The target was oxidized purine nucleoside triphosphate hydrolase from Thermoprotei.

Target sequence: MWTATLCYPMRGSEVLLIYKRRGFGAGKYNGVGGKIEPNEDMWTGVKREVKEEVGLELLQVTYKGVLEFYAEEDVPDIIVHVFTSTRFRGDPKPSEEAIPQWFKIDKLPFDLMWEDDKIWLPHVLAGKTIYGRFWFKKDYSKMLSYKLDVYQ

Starting minibinder sequence: SRIHLLEDVIAFFNEFGDESSREPKKINLLTEAFIKLMAGKISEDEFLEEYRKIAKKVKDKEVKDIIFDFVEEAKEKVKKERQ

The predicted pose of the binder on its target:
């Protein structure tokens, strides 16, 4: 089991996604993020990951909730803390890991994203808080079921 | 039964974020308790008691005061929201 952050920097009616160049999820668009380091809190982790992946300095982050991913086990395989940000410095730039791109919030590339994103991400971008549980096949090739709680 | 505190906890976390590096282990414990509350594994009363216990162990006075102030405000909200 590991813990990660995802951040969705927003401006006007747009959100920043990254195209993952390698590793888990290569070939898909995702939020900006990665693993939290040992003894690192999630706010420190999210700011560090966004700086490392796309070069943005987040001036503020808003916590939007948590996702739990089960890979055919009774305990979570991955826990993801979800954030948005509307205040940041710099322009996004590509890295060896990721290519950033702005998308209109109402025209997200869900066919090129993890299967769960279409279920929870629109609520987050609308300002809501979520608790999502998603059951996947062990190799993450297919989502089997989910349970989503949405809060104001 | 309805969870009354969700917006309050999120506001607390967002106020607290700039202070997180001062007590990272305690912040992670607060986050874990919130996940239990959201999942329905603990009640709001149990959640606030966990926060109080964590705050007692916080060494940084400003962080400790922020958590205790939240707990006291949240207790009043839960009391007012009960029918």
């Amino acid at each position: 089991m590991w813990t990660a952050t995802l951040c969705y920097p927003m401006r006007g009616s747009e959100v920043l996604l990254i195209y993952k160049r390698r590793g888990f999820g290569a070939g898909k668009y995702n939020g900006v993020g990665g693993k939290i380091e040992p003894n690192e809190d999630m706010w420190t982790g999210v700011k560090r990951e966004v700086k490392e992946e796309v070069g943005l300095e987040l001036l503020q982050v808003t916590y939007k909730g948590v996702l739990e991913f089960y890979a055919e086990e009774d305990v979570p395989d991955i826990i993801v803390h979800v954030f948005t940000s509307t205040r940041f410095r710099g322009d996004p730039k590509p890295s060896e890991e990721a290519i950033p791109q702005w998308f209109k919030i109402d025209k997200l590339p869900f066919d090129l994203m993890w299967e769960d994103d279409k279920i929870w991400l629109p609520h987050v971008l609308a300002g809501k808080t979520i608790y999502g549980r998603f059951w996947f096949k062990k190799d993450y090739s297919k989502m089997l079921s989910y349970k989503l709680d949405v809060y104001q | 039964s309805r969870i009354h505190l969700l917006e309050d906890v999120i506001a607390f976390f967002n106020e607290f974020g700039d202070e997180s590096s001062r007590e990272p282990k305690k912040i992670n414990l607060l986050t874990e308790a919130f996940i239990k509350l959201m999942a329905g594994k603990i009640s709001e009363d149990e959640f606030l008691e966990e926060y109080r216990k964590i705050a007692k162990k916080v060494k940084d006075k400003e962080v400790k005061d922020i958590i205790f102030d939240f707990v006291e405000e949240a207790k009043e909200k839960v009391k007012k929201e009960r029918q």

All structures and binding effects described here were predicted by computation; none was measured.

## Candidate 1: P24V

The starting design served as the first template, and P24V in its helix 2 left the modelled interface about as good as before. Proline had rested against target D41, while valine also reached N39 and E40. Binder I27 lost its contact with target W43, which may have offset that gain, and the template kept proline.

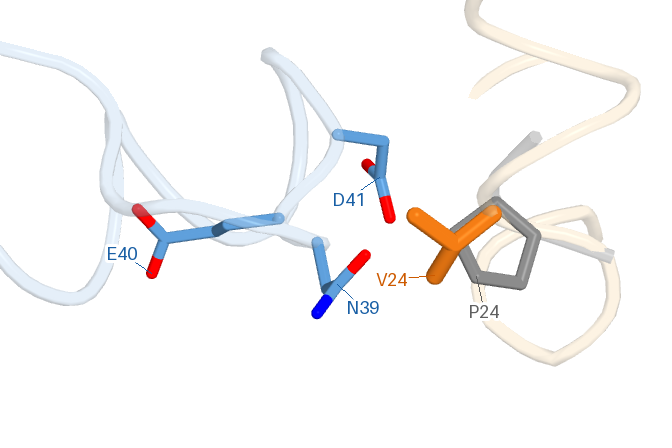
P24V beside target N39, E40 and D41, with the old side chain in gray, the new one in orange and target residues in blue. The close-ups each come from a single predicted structure, whose polar contacts are dashed; the text goes by what most predictions agree on, which may be fewer bonds.

## Candidate 2: G17R

G17R, in helix 1, came out level with the template in the prediction and was set aside. Glycine had grazed target W43, and arginine only grazed target K47. The salt bridge between binder D18 and target K47 disappeared at no evident net cost.

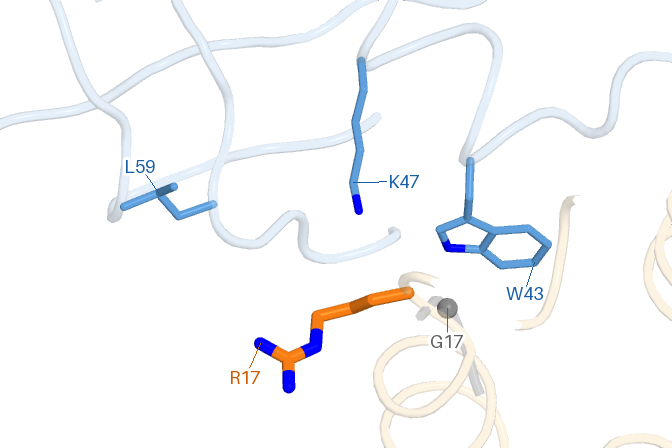
G17R with target W43, K47 and L59.

## Candidate 3: N28F

With N28F in helix 2, the prediction hardly moved. Asparagine had lightly touched target E40, D41 and M42, whereas phenylalanine lay against N39 and E40. Binder F34 also settled onto target V66, but the extra packing brought no clear advantage, so the template stood.

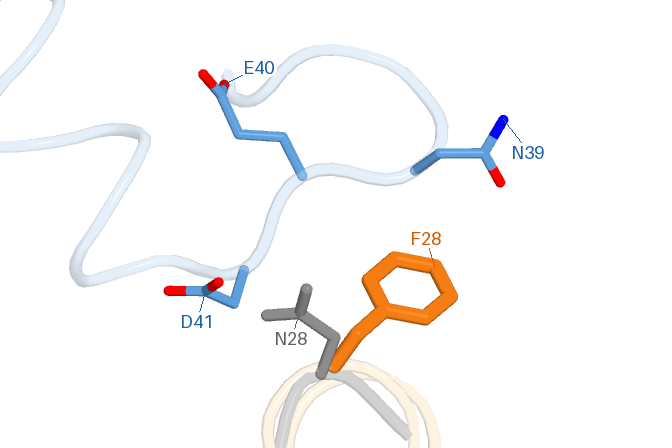
N28F near target N39, E40 and D41, with the old binder superimposed on the new pose.

## Candidate 4: F34L and I35F

The modelled interface deteriorated when F34L and I35F were made together in helix 2. Binder F34 had skimmed target Y63, and binder I35 had skimmed target V66, E68 and H81. The candidate could not be placed reliably, leaving no new contacts to interpret. Moving the aromatic bulk along the helix may have spoiled the fit, but neither change was tested alone.

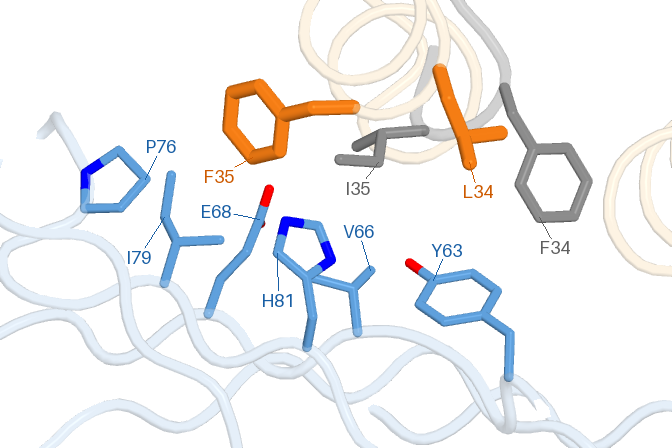
F34L and I35F among target Y63, V66, E68, P76, I79 and H81.

## Candidate 5: N14L

N14L, in helix 1, came out far behind in the prediction. Asparagine had leaned on target T62 and hydrogen-bonded to the backbone of target Y63; with leucine, no dependable binding arrangement emerged. Leucine is similar in size, but its side chain cannot form hydrogen bonds, which suggests that this polar link helped position the binder.

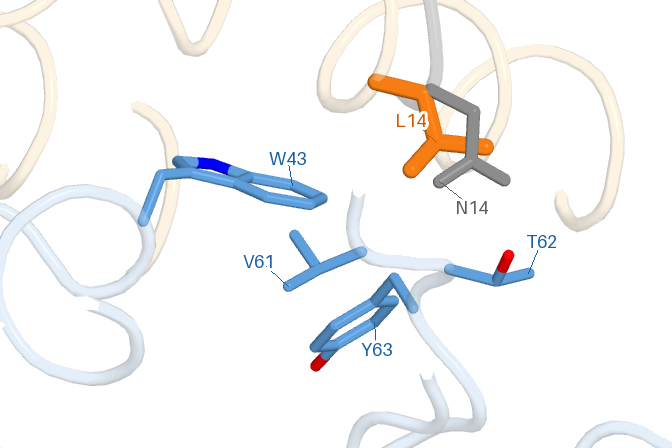
N14L with target W43, V61, T62 and Y63.

## Candidate 6: S21R

The helix 1 change S21R made no appreciable difference to the prediction and was not kept. Like serine, arginine only brushed target D41 and T44, forming no salt bridge with the aspartate. Binder D18 again lost its bridge to target K47.

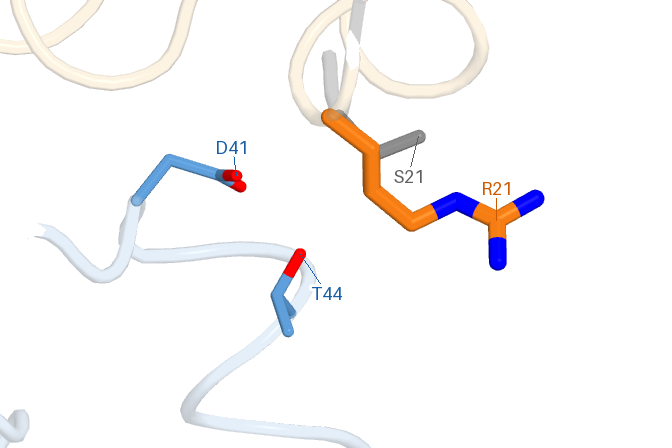
S21R beside target D41 and T44.

## Candidate 7: K25N

After K25N in helix 2, the modelled interface neither improved nor deteriorated. Both side chains made only glancing contact with target N39. Binder P24 gained contacts with target N39 and E40, while binder D18 parted from target K47. These shifts may have balanced out, and the template retained lysine.

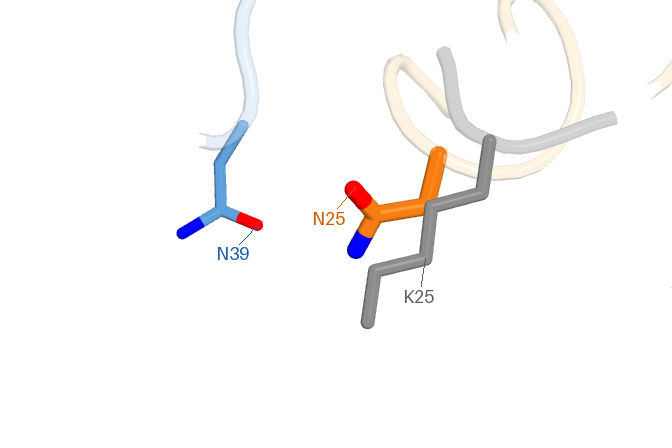
K25N next to target N39.

## Candidate 8: E7F and P24K

Pairing E7F in helix 1 with P24K in helix 2 made the modelled interface deteriorate sharply. Binder E7 had just reached target Q152, and binder P24 had sat against target D41. The candidate's placement was too uncertain for contacts to explain the loss. Valine had shown that proline was replaceable, but either the lysine or the phenylalanine, or both, could have done the harm here.

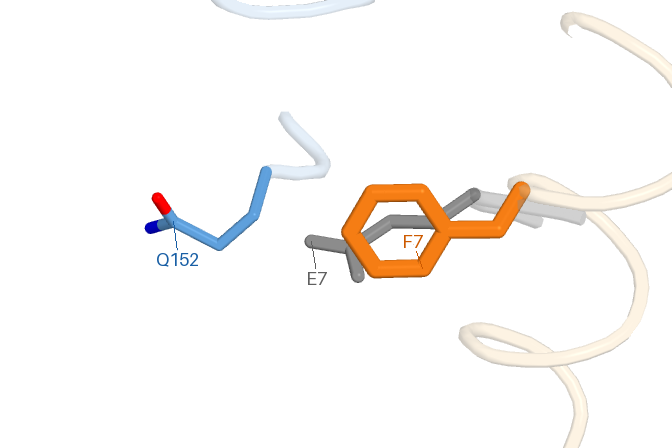
E7F near target Q152, with the candidate superimposed on the template's pose.

## Candidate 9: N14Q and S21E

N14Q and S21E, both in helix 1, together fell behind the template in the prediction. Glutamine lay loosely by target T62, Y63, K64 and T129, without asparagine's hydrogen bond to the Y63 backbone. Glutamate gave up serine's faint contact with target D41 and T44. The longer amide may have missed the bonding geometry, and target D41 may have repelled the new acid, but the two effects could not be separated.

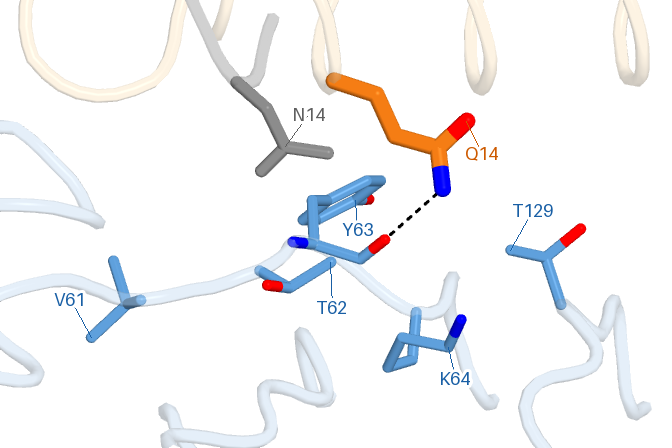
N14Q with target V61, T62, Y63, K64 and T129.

## Candidate 10: E73K

Reversing a charge in helix 4 with E73K left the prediction essentially unchanged. Neither residue had a lasting contact with the target, as expected of a position away from the interface. The starting design remained the template.

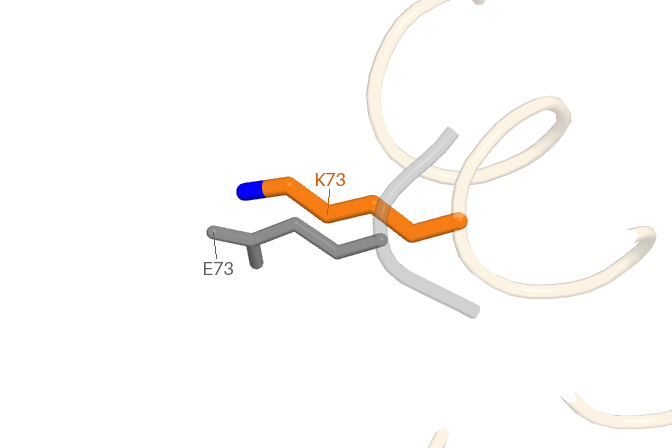
E73K, with no target residue close enough to be drawn.

## Candidate 11: F13W

The modelled interface held steady with F13W in helix 1. Phenylalanine had nestled against target W43 and Y63, and tryptophan kept both while extending to M42. This hydrophobic patch apparently had room for the larger ring without rewarding it, so phenylalanine stayed.

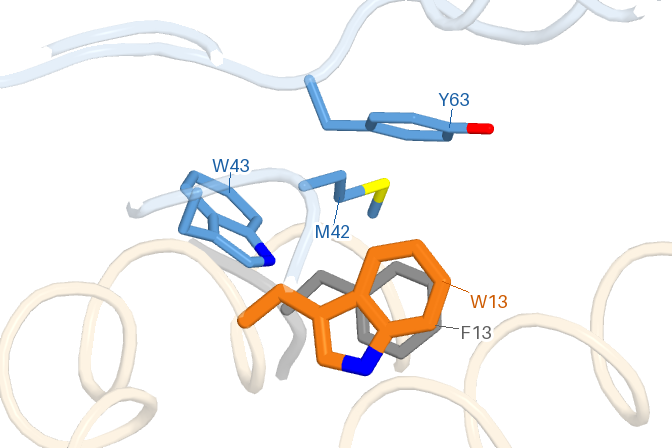
F13W against target M42, W43 and Y63.

## Candidate 12: N28D

N28D, in helix 2, came out behind in the prediction. Asparagine's light contacts with target E40, D41 and M42 gave way to no consistent contact at all. Aspartate has nearly the same shape, and the much larger but neutral phenylalanine had been tolerated, so repulsion from the target's acidic loop was the likely cause.

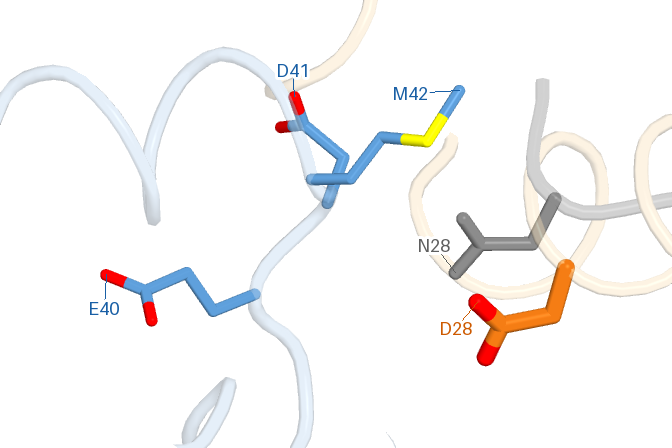
N28D near target E40, D41 and M42.

## Candidate 13: I3R

With I3R, near the beginning of helix 1, the modelled interface improved greatly. Isoleucine had found no stable partner, whereas arginine hydrogen-bonded to the backbone of target V150 and lay along Y151. Its long side chain, tipped with hydrogen-bond donors, probably supplied both the reach and the chemistry to engage the target's last strand. This candidate became the template.

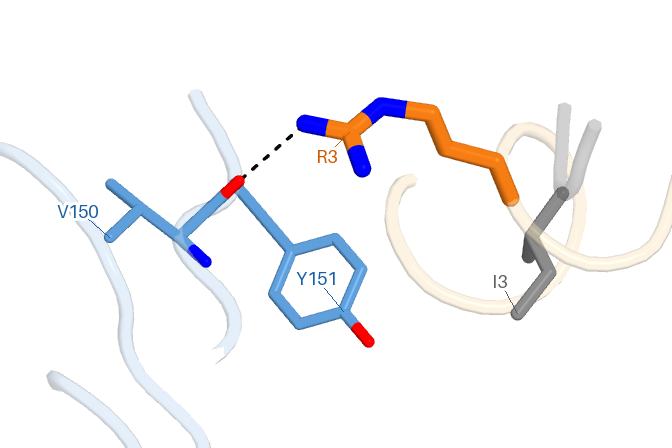
I3R beside target V150 and Y151.

## Candidate 14: A39W

Adding A39W in helix 2 put the candidate behind the new template in the prediction. Alanine had fitted against target Y131, while tryptophan only skirted E68, Y70, Y131 and R133. The site seemed to suit a small side chain, with the bulky ring trading a close contact for scattered, loose ones.

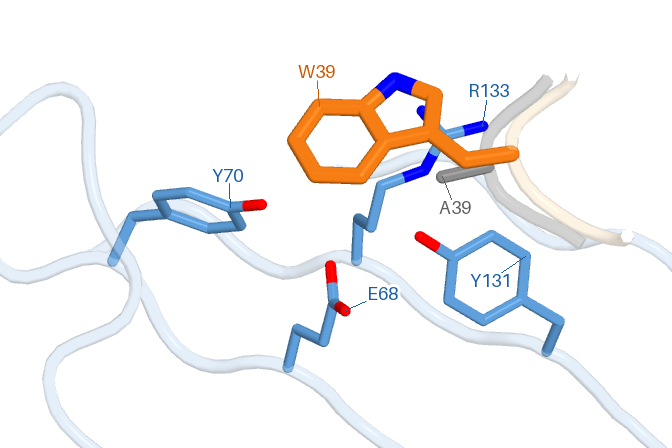
A39W among target E68, Y70, Y131 and R133.

## Candidate 15: R3L

R3L, in helix 1, caused the modelled interface to deteriorate. Leucine lost both the hydrogen bond to target V150 and the contact with Y151. Like the earlier isoleucine, it did not engage the target, supporting the inference that length and a polar tip mattered more here than hydrophobicity. The template kept arginine.

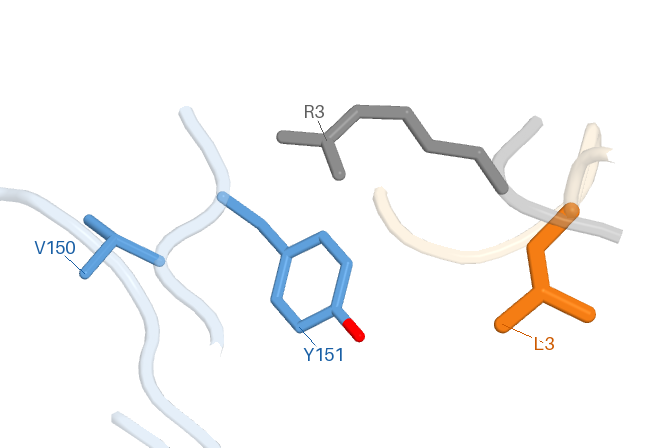
R3L with target V150 and Y151.

## Candidate 16: I10F and S20L

Together, the helix 1 changes I10F and S20L came out far ahead in the prediction. Isoleucine had met only target T129, but phenylalanine spread across Y63, G65, T129 and Y151. Binder S20, hydrogen-bonded to target D41 in the starting design, had no persistent contact in this template, and leucine made none either. Nearby, binder S21 gained a hydrogen bond to target D41.

The ring plausibly filled space above target G65, which has no side chain, although an indirect contribution from S20L could not be excluded. Both changes joined R3 in the template.

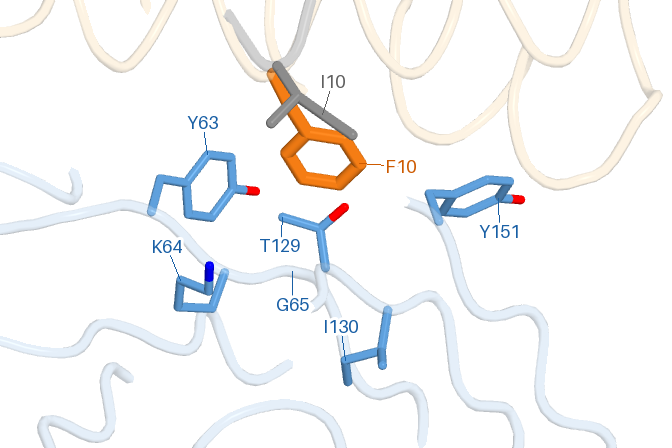
I10F among target Y63, K64, G65, T129, I130 and Y151.

## Candidate 17: L6I

L6I, in helix 1, improved the modelled interface. Leucine and isoleucine both pressed against target Y151, and binder S21 lost its hydrogen bond to target D41, so the contacts did not explain the gain. Isoleucine's different branching may have fitted the tyrosine ring better. The change was carried forward.

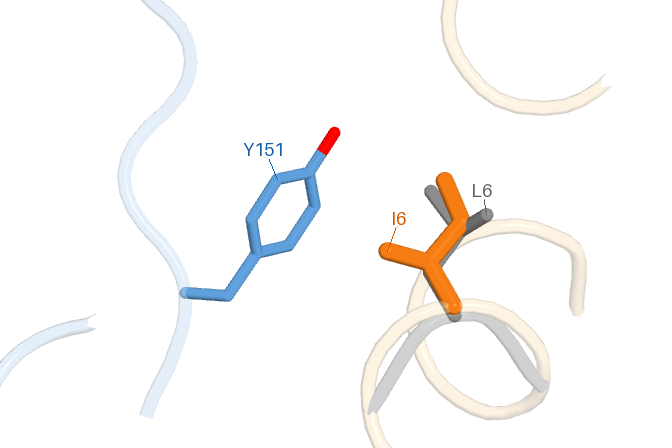
L6I next to target Y151.

## The resulting design

Candidate 17, carrying I3R, L6I, I10F and S20L, was the best overall. It came out far ahead of the starting design in the prediction, with a confidently modelled interface.

Final sequence: SRRHLIEDVFAFFNEFGDELSREPKKINLLTEAFIKLMAGKISEDEFLEEYRKIAKKVKDKEVKDIIFDFVEEAKEKVKKERQ

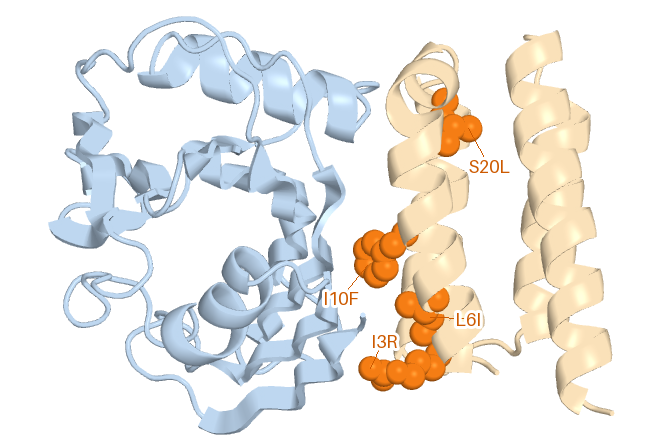
The whole final complex, with the target in pale blue, the binder in pale orange and side chains that differ from the start as orange spheres.

## What the predictions favored

The predictions favored a binder whose helix 1 engaged the target's strands through both packing and backbone hydrogen bonds. Around target Y151, that meant a long donor at binder position 3, where arginine bonded to the V150 backbone, and isoleucine over leucine at position 6. Binder E7 also lay against target Y151 and bonded to the backbone of Q152.

Further along, an aromatic ring at binder position 10, tested only alongside S20L, covered target Y63, G65 and T129. Either phenylalanine or tryptophan at position 13 suited the patch of target M42, W43 and Y63. Position 14 appeared to need asparagine's short amide for its bond to the target Y63 backbone, since both candidates that replaced it fell behind.

Helix 2 supplied mostly nonpolar support. Binder P24 and I27 met target D41, binder T31 met target M42, binder I35 and M38 covered target V66, and binder M38 and the small A39 rested on target Y131. The neutral binder N28 bonded to the backbone of target E40.

The predictions argued against leucine or isoleucine at binder position 3, tryptophan at 39, and negative charge facing target E40 and D41, most clearly at position 28. They also disfavored F34L with I35F, and E7F with P24K. Extra packing on the target's N39 to D41 loop earned nothing evident, and the salt bridge from binder D18 to target K47, though present in the final design, seemed dispensable.